# Mutating a minibinder against a DUF4430 domain-containing protein

The target is a DUF4430 domain-containing protein: MISLNLGKQFWMWMAAFFVCTTITGFYASIFYYTQAESAKANYEGLMRDLKDLTTIIDVKIDYGNGTIVWHNGTMIPTNSSLLTATTRIVKVEYSIGDFGAFILSINGLKGDSNHFWSWSYFDREKGDWVFGPVACDKWMLHNGDIISWTYVEF

The starting minibinder is: SVEENFARLDFFEKQGLGIYSQASPEDRKRVDEMLAMIEKYKAEGNPTREQVREVYSLGWPVIERLAEQ

The two are predicted to dock like this:
């Protein structure tokens, strides 16, 4: 009869199993922790690089007929002009002179003798829209800029 | 508003000056008329929306012709 030897042997194997699972669990915890830290560092590095290379803006386009379309979260290369940003989101026709670009049409809606495409930026200090003081190709955009294109009737 | 009308006249003045060298002799005369009108309305100190429209409608055909070149 080996019941005492079997019972003692059982508890020895249970203890060995417990030690092995504990060591394995400890090692796996350290391994996954270091992998998580490395992945986090890589992600944070990529996000910083992307932030340095891009500018995010919001652009409103008011077609003057009650149709208003927001292009929020528009991502453009850093140091892009408003003209560059606009051409990325809609179809633009323009004429260039020494002052800069004059917008002729947006998405096929052409200006005429009584209608003109005007742009404005939102000035957070004033809490209001300010007419663009220069041609849109000479206006450099920064993160968080809010722009409006409006089809104005005179 | 008067402030908005001043800003638009100033923008159109800059555009007129910027296209002058590219315009035909006939169109330069039209640009000269537009610039004179802008100077007059700014000097009066109370530009109206109708005055801004008049300025724009005078200058638009020049812009249109340049765009077709």
């Amino acid at each position: 009869m080996i019941s005492l030897n079997l019972g003692k042997q059982f508890w020895m194997w249970m203890a060995a199993f417990f030690v092995c699972t504990t060591i394995t669990g400890f090692y796996a915890s350290i391994f996954y922790y270091t992998q998580a830290e490395s992945a986090k560092a890589n992600y944070e590095g990529l996000m910083r690089d992307l932030k340095d290379l891009t500018t995010i803006i919001d652009v409103k386009i008011d077609y003057g007929n009650g149709t208003i379309v927001w292009h929020n979260g528009t991502m453009i290369p850093t140091n892009s002009s408003l003209l560059t940003a606009t051409t990325r989101i809609v179809k633009v026709e323009y004429s260039i002179g020494d002052f800069g670009a004059f917008i002729l049409s947006i998405n096929g809606l052409k200006g005429d003798s009584n209608h003109f495409w005007s742009w404005s930026y939102f000035d957070r200090e004033k809490g209001d829209w300010v007419f663009g003081p220069v041609a849109c190709d000479k206006w450099m955009l920064h993160n968080g800029d809010i722009i409006s294109w409006t089809y104005v009737e005179f | 508003s008067v402030e908005e009308n001043f800003a638009r006249l100033d923008f159109f003045e800059k555009q007129g000056l910027g296209i002058y060298s590219q315009a035909s002799p006939e169109d330069r005369k039209r640009v000269d008329e537009m610039l004179a009108m802008i100077e007059k309305y700014k000097a009066e100190g109370n530009p109206t929306r109708e005055q801004v429209r008049e300025v724009y409608s005078l200058g638009w055909p020049v812009i249109e012709r340049l765009a077709e070149q």

All structures and outcomes below are computed predictions that no experiment has verified.

## Helix 1 and the target's phenylalanines

The first variant is F11I. Binder F11 sits in helix 1, against target F99, F102 and F116. The short version: likely much worse binding, so the starting design remains the baseline. The variant cannot be placed reliably on the target. Isoleucine is still hydrophobic, but its short, branched shape probably cannot replace a flat ring among aromatic neighbours.

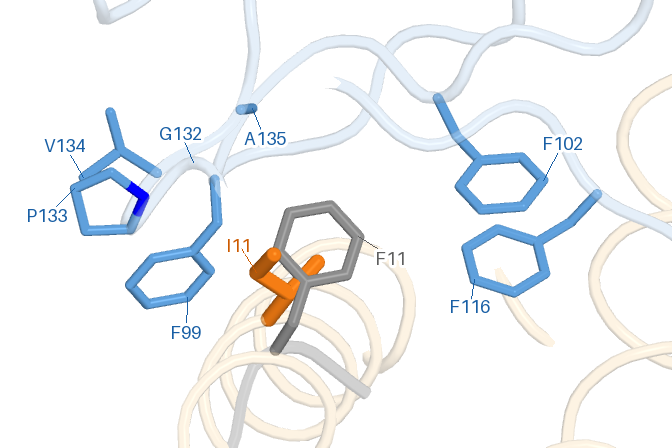
F11I near target F99, F102 and F116, with the old side chain gray, the new one orange and target residues blue. Dashes in these pictures mark polar contacts in a single prediction; the description keeps to bonds found in a majority of the models.

E4K reverses the charge of a helix 1 residue resting on target F131. Following this mutation, the target is expected to be bound far more weakly than by the baseline. K4 still touches F131, and binder S21 gains a hydrogen bond to target D98, so the contacts do not explain the drop.

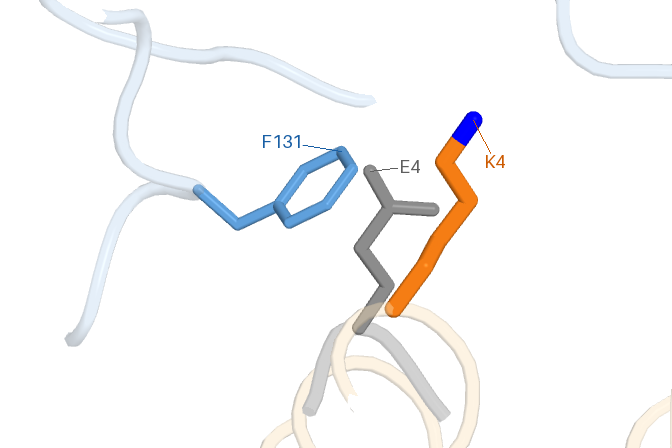
E4K beside target F131.

E4Y+K14I replaces two charged residues, which touch target F131 and F99 respectively, with more hydrophobic ones. Judged against the baseline, this variant's predicted hold is far looser. No dependable binding arrangement emerges, and the loss cannot be assigned to either mutation.

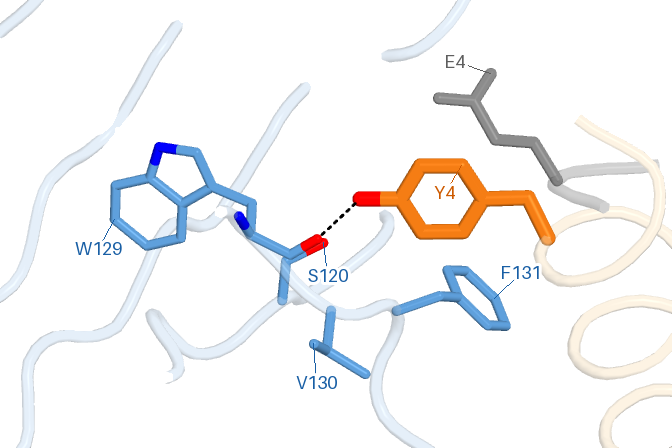
E4Y with target S120, W129, V130 and F131.

E4Y+Q15I pairs the same tyrosine with a change at binder Q15, which lies against target F99 and F102. Its computed binding is much worse than the baseline's. Both new residues keep their predecessors' partners. Binder F11 trades target F99 for F131, however, binder K14 leaves F99 as I19 arrives, and binder R8 loses its hydrogen bond to target S118. That rearrangement may be the cost.

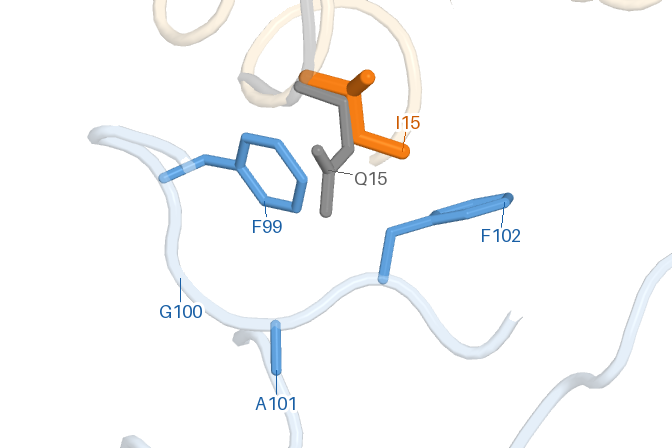
Q15I with target F99, G100, A101 and F102.

## Hydrogen bonds to the target's backbone

G18R puts a long side chain on a helix 1 glycine whose backbone hydrogen-bonds to that of target D98. In short, binding is likely far worse, and the complex has no well-defined geometry. Glycine probably permits a close approach to this target loop that arginine obstructs.

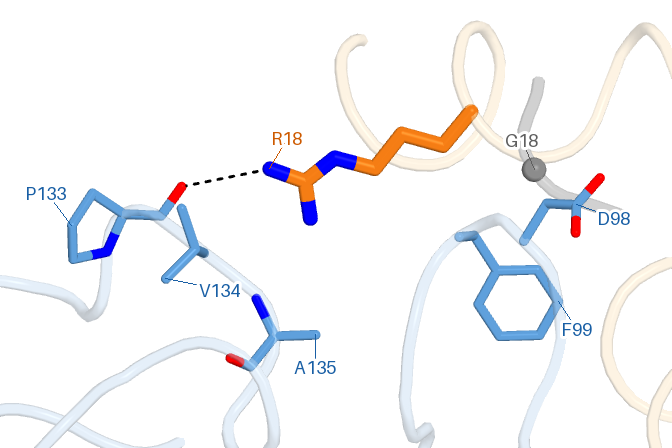
G18R near target D98, F99 and V134.

Q22E+Y56F alters helices 1 and 3. Binder Q22 only grazes target I96 and G97, while Y56 hydrogen-bonds to the backbone of target D112 and H115 and lies against S113, H115, F116 and F154. With both mutations, the target is predicted to be bound much less well, in no reliable orientation. Removing the tyrosine hydroxyl is a plausible cause, though the new charge could also contribute.

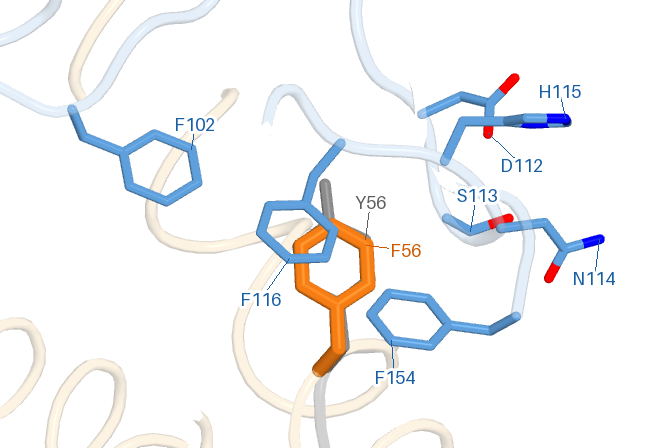
Y56F among target D112, S113, H115, F116 and F154.

## Around target F131, F102 and L104

A7L enlarges a helix 1 alanine that just brushes target F131. Compared with the baseline, its modelled grip is looser. L7 finds no lasting partner, and binder F11 and Q15 lose target F99, although binder L17 gains it. The added bulk seems to shift the helix without contributing packing of its own.

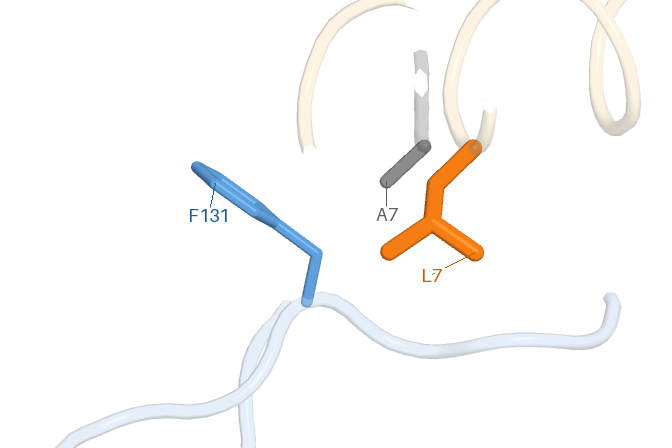
A7L beside target F131.

E4V+I63F changes the glutamate on target F131 and a helix 3 isoleucine on target F102. Its computed binding is better than the baseline's, and both mutations carry forward. V4 makes no persistent contact, while F63 stays on F102. Binder F11, F12 and R49 gain target A135, F102 and F154 respectively, although binder R8 loses its bond to target S118, and F11 and Q15 leave target F99. Ring-against-ring packing at F102 could explain the gain, but neither mutation is tested alone.

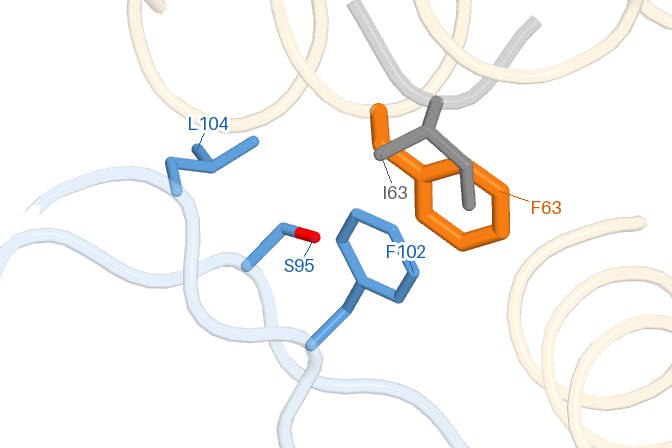
I63F with target S95, F102 and L104.

A7I+A67L enlarges two alanines, which in the new baseline touch target F131 and L104 respectively. The short version: likely worse binding. L67 keeps L104 and reaches target E93, but I7 merely skims F131 and G132. Binder R8 loses target F131, F12 loses target F116, and Y56 loses its bond to target D112. Extra bulk at the edges may lever the centre out of position.

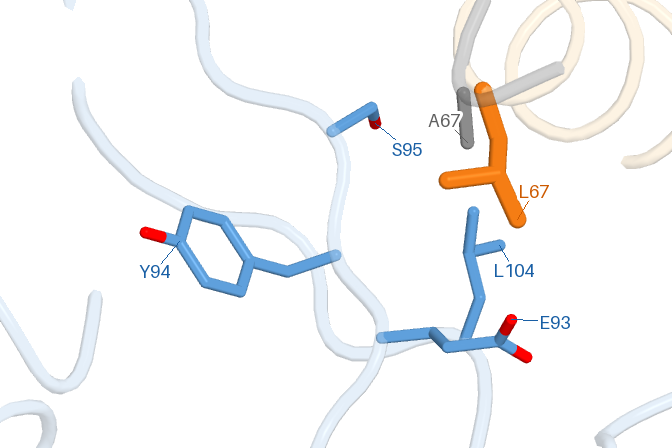
A67L with target E93, Y94, S95 and L104.

## The middle of helix 1

Q15E turns a neutral amide lying on target F102 into an acid of similar size. After this change, the target is expected to be bound less well than by the baseline. E15 still touches F102, but binder V4 replaces A7 on target F131, and binder S57 loses target S113. A carboxylate is probably costly to strip of water beside an aromatic ring.

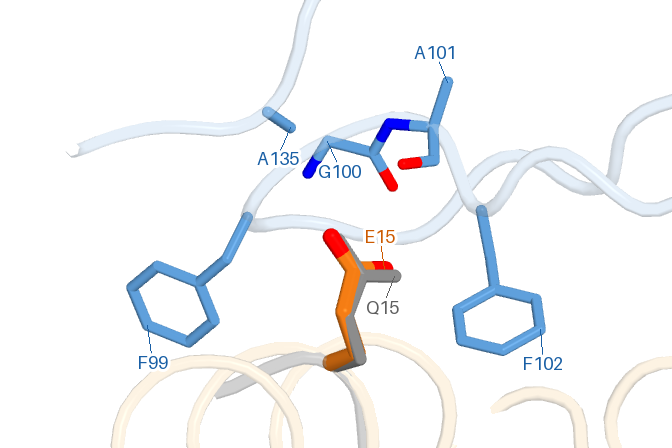
Q15E near target F99, F102 and A135.

K14W+A67M puts larger hydrophobic residues where the binder meets target F99 and L104. Against the baseline, the predicted hold is far looser. The variant has no trustworthy placement on the target, so crowding at either site is only a guess.

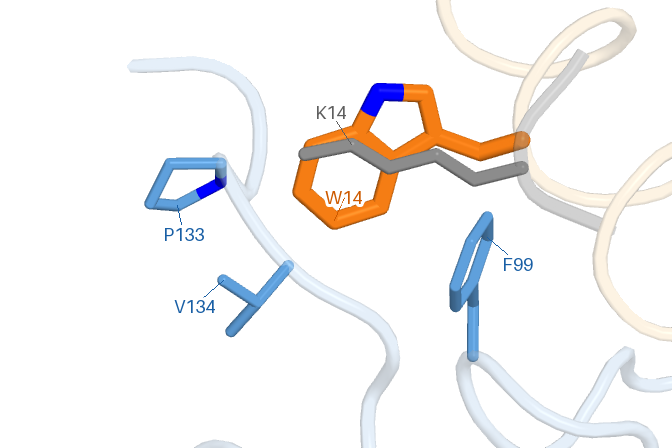
K14W with target F99, P133 and V134.

R8I removes the charge from a residue now lying across target F116 and F131. Its binding is computed to be about equivalent, so the baseline keeps arginine. I8 retains only F131, which binder F11 also picks up. Lost and gained packing may roughly cancel.

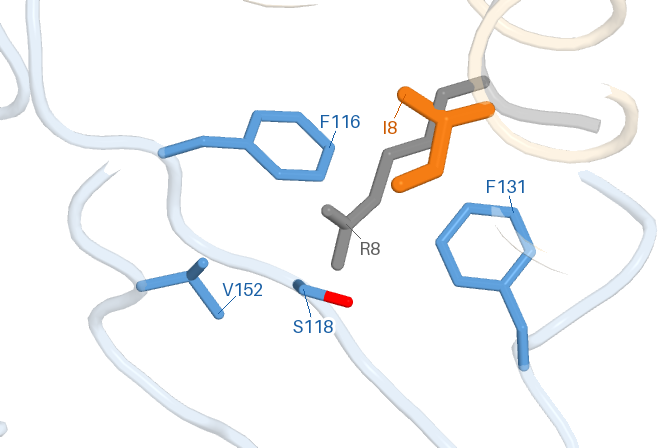
R8I with target F116, S118, F131 and V152.

F11K swaps the ring now touching target F102 and A135 for a flexible, charged chain. Put briefly, binding is likely much worse, and no convincing complex forms. Together with F11I, this suggests that the position needs the size and flat face of an aromatic ring.

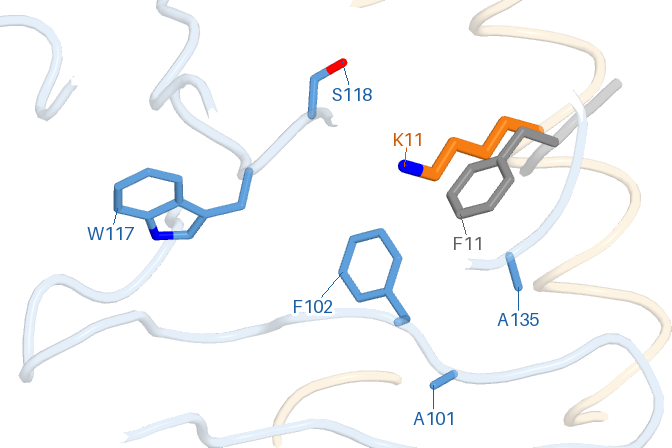
F11K near target A101, F102, S118 and A135.

## Around target F116 and the flanking phenylalanines

Y56H changes the helix 3 tyrosine that bonds to the backbone of target D112 and H115, with packing partners including F102, F116 and F154. Following Y56H, the target is predicted to be bound better, and this becomes the baseline. H56 preserves those hydrogen bonds and rests on target S113, F116 and F154, no longer touching F102. A smaller ring that can still hydrogen-bond probably fits more comfortably, whereas the phenylalanine tried earlier has no polar group to offer.

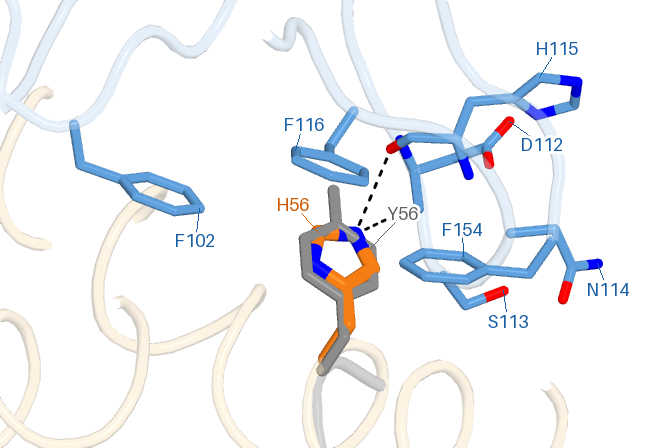
Y56H among target D112, S113, H115, F116 and F154.

L17F makes an aromatic of the helix 1 leucine on target F99. Judged against the baseline, its modelled hold is much looser. F17 still touches F99 and nothing changes elsewhere, leaving the loss unexplained by contacts.

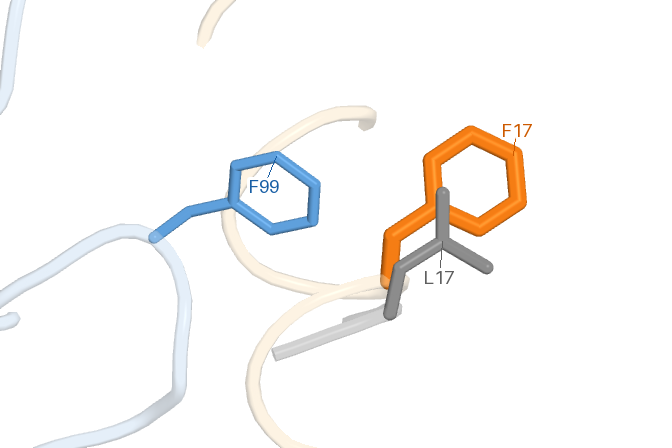
L17F beside target F99.

R8E+F12K alters binder R8, now against target F116 and V152, and binder F12, which nestles among target F102, F116 and F154. Computed binding is far worse than the baseline's, and the binder's position is uncertain. Burying charge in this aromatic cluster is the likely problem, though the two effects cannot be separated.

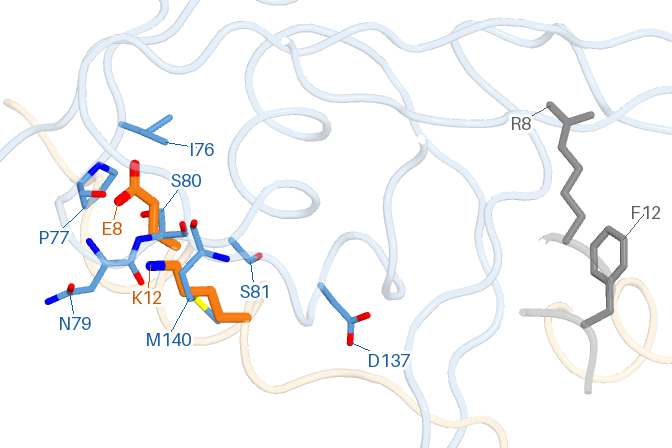
R8E+F12K laid onto the earlier design's pose, with target I76, P77, N79, S80, S81, D137 and M140.

R8I comes up again, this time with H56 present and the arginine touching target F116 and V152. The short version: likely better binding, and the mutation joins the baseline. I8 contacts both target F116 and F131, binder F11 gains F131, and H56 adds packing against target H115. The same mutation was neutral alongside Y56, so histidine may let the binder settle where isoleucine can reach F116.

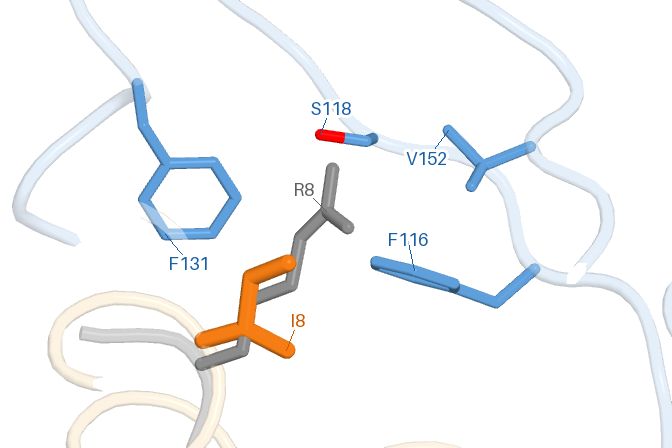
R8I with target F116, S118, F131 and V152.

A7K lengthens and charges the alanine on target F131. With this mutation, the target is expected to be bound about as well as before, so the baseline keeps A7. K7 also touches F131, perhaps with its flexible stem while the charge stays in water.

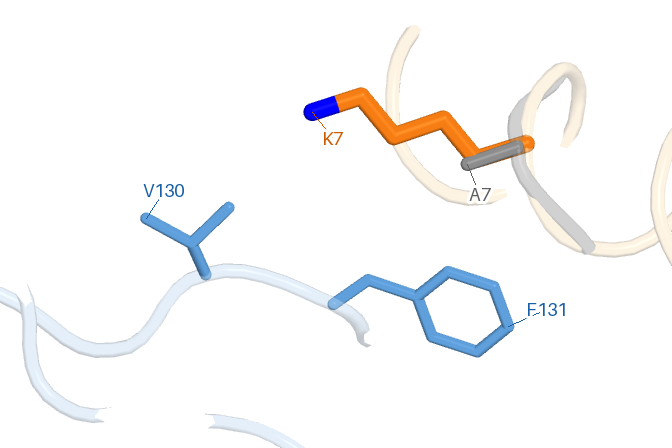
A7K beside target V130 and F131.

## The interface as a whole

The best design carries E4V+R8I+Y56H+I63F and is predicted to bind far better than the start, with a confidently modelled interface.

Its sequence is: SVEVNFAILDFFEKQGLGIYSQASPEDRKRVDEMLAMIEKYKAEGNPTREQVREVHSLGWPVFERLAEQ

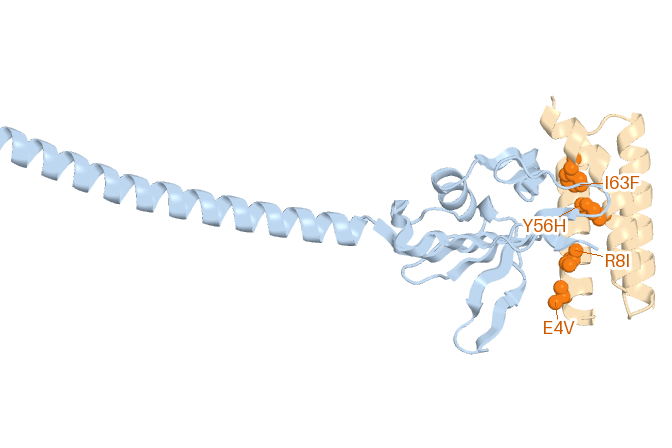
The final complex, with the target pale blue, the binder pale orange and side chains that differ from the start as orange spheres.

The predictions favor a binder that covers target F102, F116, F131 and F154 with well-fitted nonpolar surfaces. On helix 1, that means aromatic F11 and F12, plus isoleucine at position 8 when H56 is present. On helix 3, W60 and F63 meet target F102, while R49, V52 and R53 surround target F154. Of these helix 3 positions only 63 is varied, and its phenylalanine is favored in combination with V4.

They also favor precise polar contacts with the target's backbone: a compact hydrogen-bonding ring at binder position 56 for target D112 and H115, and glycine at position 18 for target D98. At the binder's rim, they support keeping K14, neutral Q15, L17 and a small A67, with alanine or lysine at position 7.

The changes to avoid, by these predictions, are charges in the aromatic centre, lysine at binder position 4 and extra hydrophobic bulk at the rim. A neutral mutation can be worth retesting once another part of the interface has changed.